Tuning a nanobody against a Spo0A C-terminal domain

The target is a Eubacteriales protein containing the C-terminal domain of the sporulation initiation factor Spo0A. Its site combines helical surfaces near the N-terminus with the loop between them.

Target sequence: MMTNKIYGLLSSLGITANYAGFFYVADAVSMAFSDTGNLLLVTKRLYPQIAKRYNTSAKNVERNIRTIINVAWENNPQLLVDLAQNPLPCKPTPSEFIAILTISLLHSESA

Starting nanobody: QVQLVETGGGLVQPGGSLRLSCAASGFNFEETIMGWARQVPGKGLEWVSYIFPYDFQMYQDSVKGRFTISRDNAKSTVYLQMNSLKPEDTAVYYCATVMPGTDGGAIFASWGQGTQVTVSS

A model of the two together, with the target as the first chain:
């Protein structure tokens, strides 16, 4: 189940269902996995759809994703660096984070 | 209306086991994230475990390898098997539904009355 793989990846980064951003990133990655064009349109497409689903704002969605990026970077930065296919010299942006997770899952599915 | 009823608590010696049950009604159980939280004496409420639709499980580090969460969608019931119990596991255990909150955290949207677990020699 792809959603369980997304949950497992977030859990390994120290992100649990305690964070609202957990739900937001899981949705973002799921949508991007289904249609990778969404990675080019995170602010314009993903955030509004997630915000509508959870009855919140796109600004709040992004803020909560930044919070879990901080947690992931503090908890297991090496795992996040390893998942990135390119050098990751500092904490990723929300768009980079979603892309890193999505691409990692796409590669694992083709193996 | 949402109802959650916890059972299975009790007094047990260190190293012992208990199995908690949570009977749920009044909502779409099989599509809901369920969890266990505990109220430790003199401390705040802390999460213990979550179980997702399709049985993905999460555990707090202090209980990994000792506790197992499970669900039975046909009976609308969540279980927590607690093995190798320690005195620090003493708490009131609550079954809850879990959803994202509006202010940055997840919330336990509904929960039951709780069941006391006491681990003492």
């Amino acid at each position: 189940m792809m959603t369980n793989k997304i949950y497992g990846l977030l859990s390994s980064l120290g992100i649990t269902a305690n964070y609202a951003g957990f739900f937001y990133v899981a949705d973002a990655v799921s949508m991007a996995f289904s249609d990778t064009g969404n990675l080019l349109l995170v602010t314009k497409r993903l955030y509004p759809q997630i915000a509508k689903r959870y009855n919140t704002s796109a600004k709040n969605v992004e803020r909560n994703i930044r919070t879990i990026i901080n947690v992931a970077w503090e908890n297991n930065p090496q795992l996040l660096v390893d998942l990135a296919q390119n050098p990751l010299p500092c904490k990723p942006t929300p768009s980079e984070f979603i892309a890193i997770l999505t691409i990692s899952l796409l590669h694992s599915e083709s193996a | 209306q949402v109802q959650l009823v916890e059972t299975g608590g009790g007094l047990v010696q260190p190293g012992g086991s208990l199995r908690l049950s949570c009977a749920a009604s009044g909502f779409n159980f099989e599509e809901t994230i369920m969890g266990w939280a505990r109220q430790v004496p003199g401390k705040g409420l802390e999460w213990v475990s979550y179980i997702f639709p399709y049985d993905f499980q999460m555990y707090q580090d202090s209980v990994k390898g000792r506790f197992t969460i499970s669900r039975d969608n046909a009976k609308s019931t969540v279980y927590l098997q607690m093995n190798s119990l320690k005195p620090e596991d003493t708490a009131v255990y609550y079954c809850a539904t879990v959803m994202p909150g509006t202010d940055g955290g997840a919330i336990f949207a509904s929960w039951g009355q709780g069941t006391q677990v006491t681990v003492s020699s």

All structures and binding effects here are computed, and none is measured. Numbering runs sequentially along each chain, without an antibody scheme. Mutations are always in the binder, and the parent is the best design so far.

Trial 1 makes F56I, and predicted recognition of the target is poorer than in the parent. In CDR2, F56 lies against target Y7 and G8, while the variant has no reliable pose. Isoleucine branches close to its backbone, which may suit this helical surface badly.

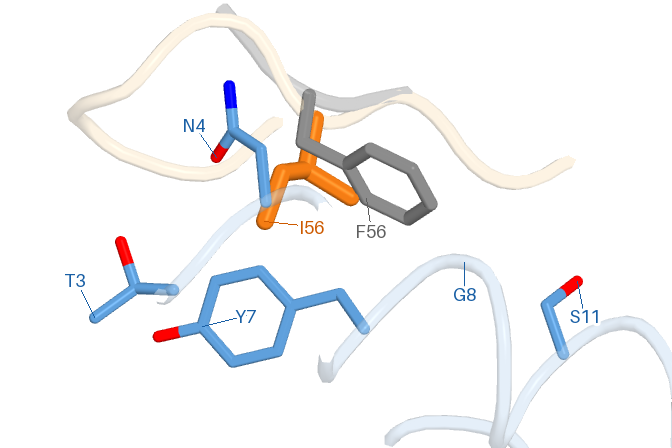
F56I on the parent's pose near target Y7 and G8, with the old side chain gray, the new one orange and target residues blue. The close-ups each come from a single predicted structure, whose polar contacts are dashed; the text counts only contacts that most of the models share.

In trial 2, our calculations indicate that A106N disfavors complex formation. A106, in CDR3, rests on target N18 and shares a backbone hydrogen bond with it. The variant's placement is uncertain, but a larger polar group could crowd that close approach.

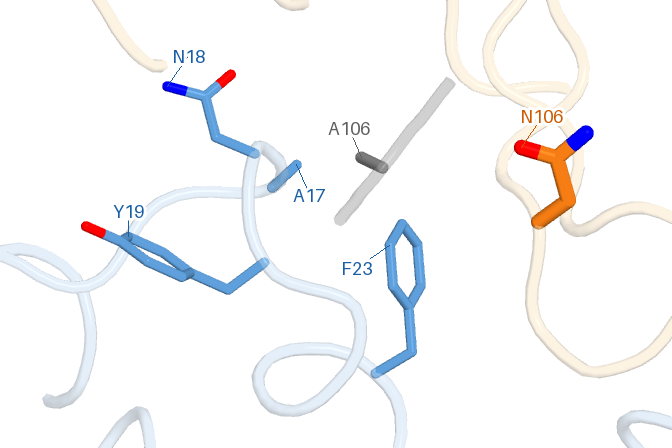
A106N on the parent's pose, near target A17 and N18.

Should trial 3's F52R+P100L be adopted, the target is expected to be held more weakly. Binder F52 meets target Y7 and F22, and P100 meets target A20, F23 and Y54. Charge enters one aromatic patch and bulk enters the other, but without a dependable model neither can be singled out.

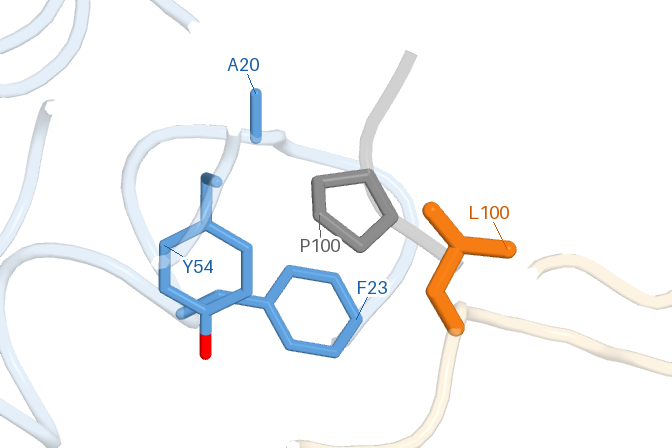
P100L on the parent's pose, near target A20, F23 and Y54.

Trial 4 brings us to F52Y, which hurts predicted binding. The ring that contacts target Y7 and F22 gains only a hydroxyl, yet the variant finds no convincing pose. The fit here may leave little room for a change of shape or polarity.

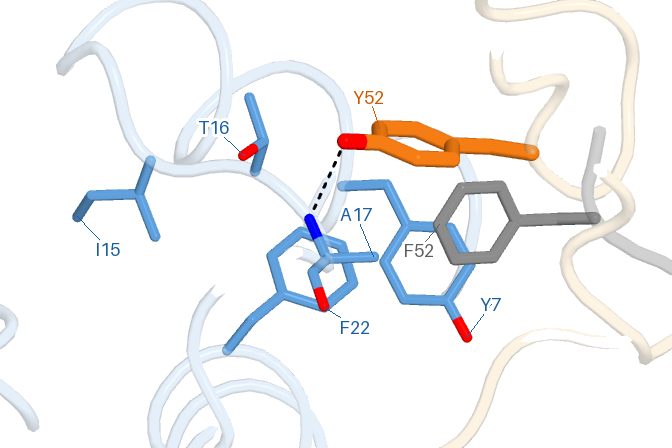
F52Y near target Y7 and F22.

P100M, placed in the parent in trial 5, shifts computed binding unfavorably. Proline both restrains CDR3 and sits compactly against target A20, F23 and Y54. Flexible methionine probably gives up that restraint, though its own contacts are unresolved.

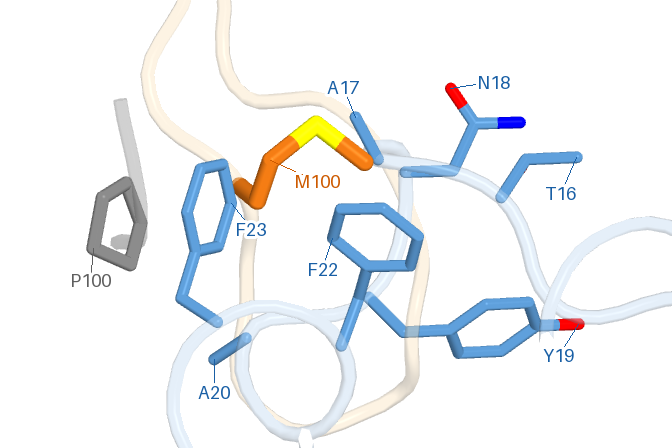
P100M on the parent's pose, near target A20 and F23.

Grafting Y54N onto the parent in trial 6 loosens its predicted grip. Binder Y54 touches target M1 and makes a backbone hydrogen bond to target N4. Asparagine keeps the backbone atoms, so the tyrosine side chain may help position this stretch of CDR2. No trustworthy pose is available to check.

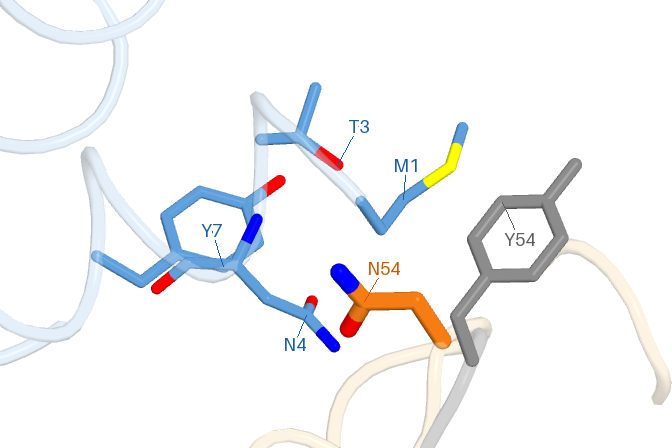
Y54N on the parent's pose, near target M1 and N4.

In trial 7's M58Y+P100M variant, modelled recognition falls below the parent's. Binder M58 lies on target T16 and F22, where a rigid ring might fit less easily. The variant cannot be placed reliably, and since P100M is unfavorable alone, we learn little about tyrosine.

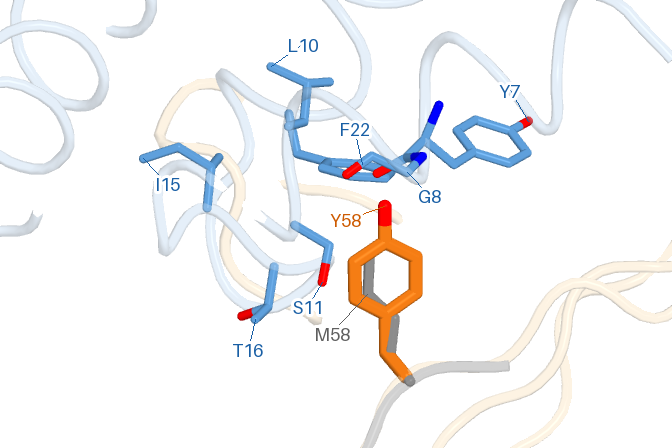
M58Y on the parent's pose, near target T16 and F22.

For trial 8, calculations indicate that Y50K+M58L works against complex formation. Binder Y50 covers target A17 and hydrogen-bonds to target N18. Lysine trades that ring for a mobile charge, while leucine shortens the reach toward target T16 and F22. Either could matter, and the new contacts are unknown.

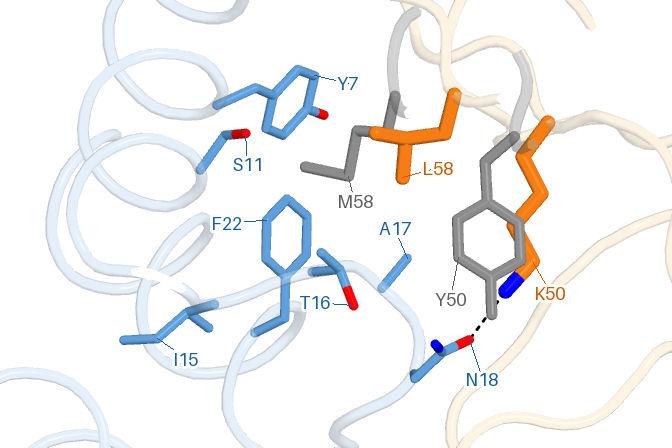
Y50K+M58L near target T16, A17, N18 and F22.

With F56T+A106E, in trial 9, the target is predicted to be held less tightly. Threonine puts a small branched group by target Y7 and G8, and glutamate puts bulk and charge by target N18. No clear pose emerges, although both echo earlier unfavorable mutations at these positions.

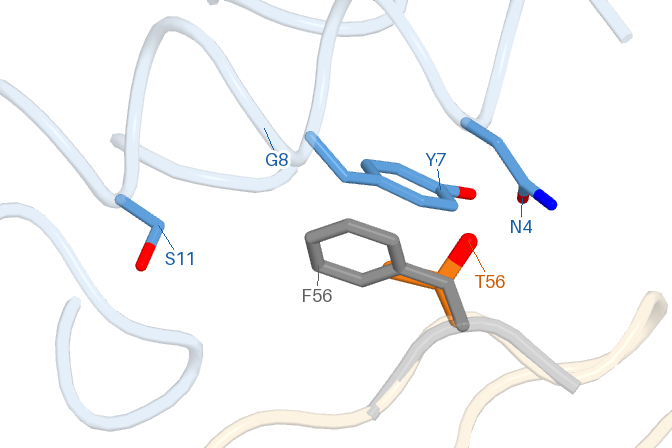
F56T on the parent's pose, near target Y7 and G8.

Trial 10 takes up Y54F+F56Y, which harms modelled binding. The pair removes a hydroxyl from the ring by target M1 and adds one to the ring by target Y7 and G8. The variant's pose is uncertain, and the parent's contacts do not explain the loss.

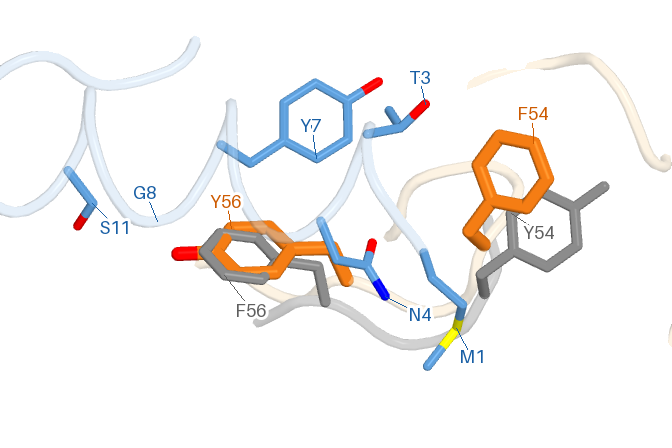
Y54F+F56Y near target M1, N4, Y7 and G8.

Y54D+M58F, introduced in trial 11, moves predicted binding unfavorably. Aspartate replaces the ring against target M1, and phenylalanine stiffens the side chain facing target T16 and F22. There is no dependable pose, but losing binder Y54 could be enough, judging by Y54N.

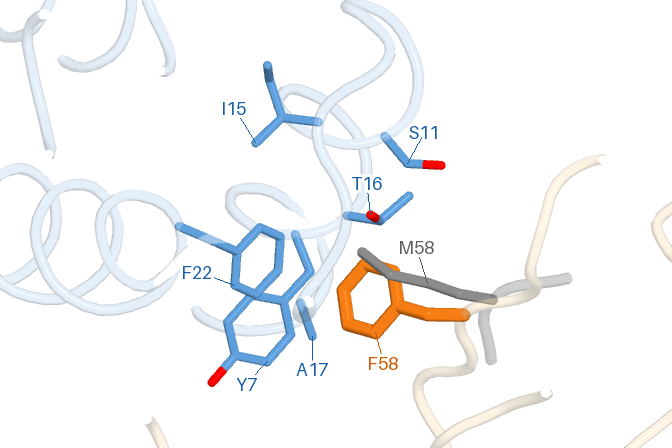
M58F near target T16 and F22.

Grafting E30S+I33M onto the parent in trial 12 greatly improves its predicted grip. Both sit in CDR1. Position 30 makes no lasting target contact before or after, while M33 meets target F23 just as isoleucine does. Binder M58 also gains contact with target A17. Pliable methionine may settle better against the ring, or removing a charge may help indirectly; the pair cannot be separated. This becomes the parent.

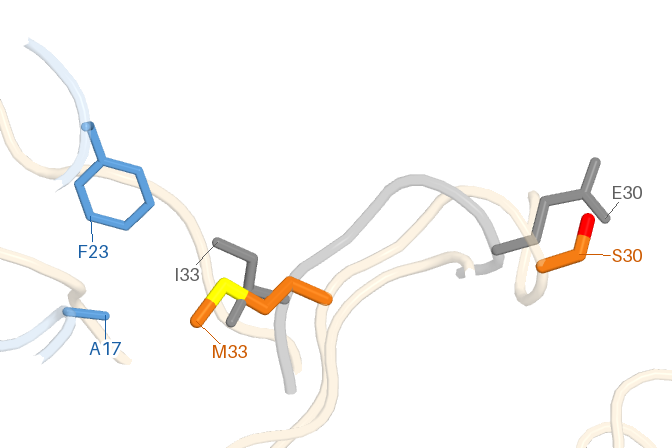
E30S+I33M with target A17 and F23.

In trial 13's F56L variant, computed recognition is improved over the new parent. Leucine keeps phenylalanine's contacts with target N4, Y7 and G8, so a ring appears dispensable. Unlike isoleucine, it branches away from the backbone, though the two are tested in different parents.

The surroundings shift too. The backbone hydrogen bond to target N4 passes from binder Y54 to P53, binder M58 reaches target Y7, and binder T102 gains a backbone hydrogen bond to target Y24. Binder Y50 loses its bond to target N18, and binder F52 leaves target F22. The gain may therefore reflect a reseating of the interface. F56L is carried forward.

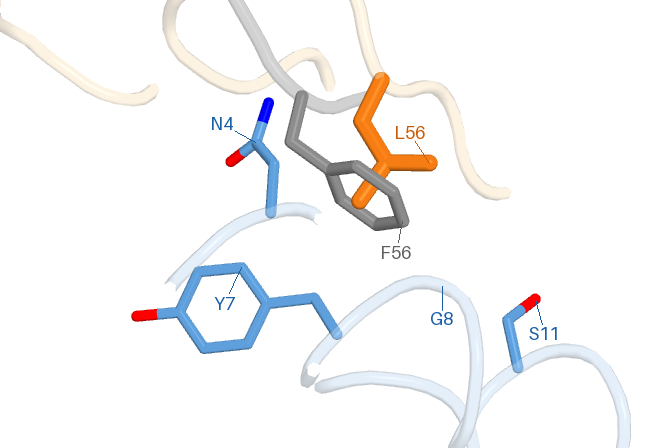
F56L near target N4, Y7 and G8.

In trial 14, calculations indicate that Y54T+G104L strongly disfavors the complex. Binder Y54 now only grazes target M1 and N4, whereas G104 in CDR3 hydrogen-bonds to the backbone of target F22 and F23. Glycine permits close approaches and unusual backbone angles, which leucine may prevent. The variant has no reliable pose, and Y54T could contribute.

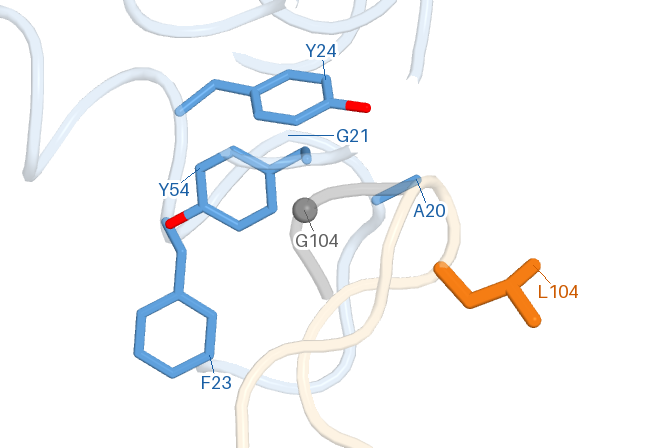
G104L on the parent's pose, near target F23 and Y24.

Should trial 15's F52I+G104Q be adopted, the target is expected to be held far more weakly. Isoleucine removes the ring against target Y7, and glutamine adds a side chain where glycine meets the backbone of target F22 and F23. The complex cannot be modelled with confidence. Two large losses now involve binder G104, which is suggestive, although neither isolates it.

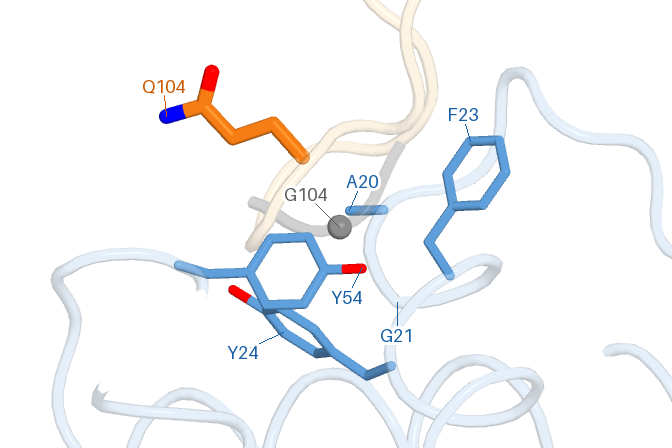
G104Q on the parent's pose, near target F23 and Y24.

Trial 16 turns to L56Y+T102P, which helps predicted binding. Tyrosine keeps leucine's contacts with target N4, Y7 and G8. Proline keeps the backbone hydrogen bond to target Y24 and may stiffen CDR3 in a useful shape. Binder F52 regains target F22, the bond to target N4 returns from binder P53 to Y54, and binder M58 leaves target Y7. Neither mutation can take sole credit, but Y56, part of an unfavorable pair in trial 10, is evidently tolerated here. Both are kept.

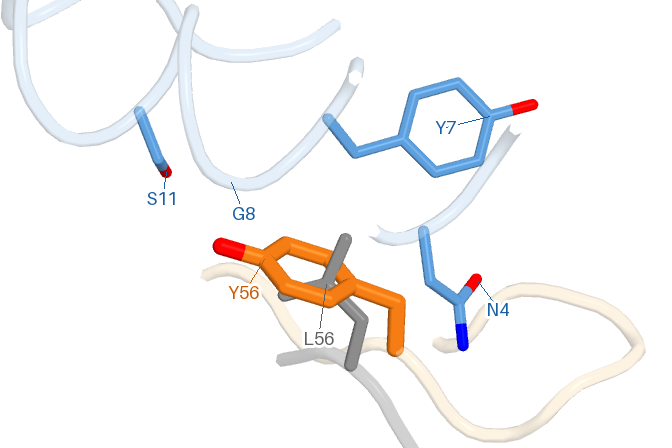
L56Y near target N4, Y7 and G8.

The best design overall carries E30S+I33M+F56Y+T102P relative to the start. Its predicted binding is far better, and its interface is modelled with confidence.

Final nanobody: QVQLVETGGGLVQPGGSLRLSCAASGFNFSETMMGWARQVPGKGLEWVSYIFPYDYQMYQDSVKGRFTISRDNAKSTVYLQMNSLKPEDTAVYYCATVMPGPDGGAIFASWGQGTQVTVSS

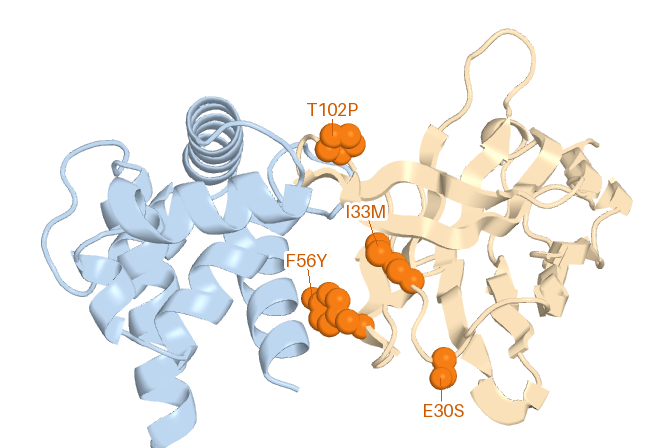
The final complex, with the target pale blue, the binder pale orange and side chains that differ from the start as orange spheres.

For this target, the predictions favor nonpolar cover over its aromatic residues. Binder F52 spans target Y7, F22 and F23, while binder M33, introduced together with S30, and compact P100 also meet target F23. Binder W47, Y50 and M58 cover the target loop from T16 to N18. Binder position 56 accepts leucine or an aromatic ring against target N4, Y7 and G8, and binder Y54 is best retained beside target N4.

They also favor a CDR3 that comes close enough to use its backbone. Binder P102 hydrogen-bonds to target Y24, D103 to target G21, G104 to target F22 and F23, and A106 to target A17. On single-mutation evidence, the changes to avoid are isoleucine at binder position 56, tyrosine at 52, asparagine at 54 or 106, and methionine at 100. Adding a side chain at binder G104, or charge at 50 or 52, also looks unfavorable, though that rests on paired mutations alone.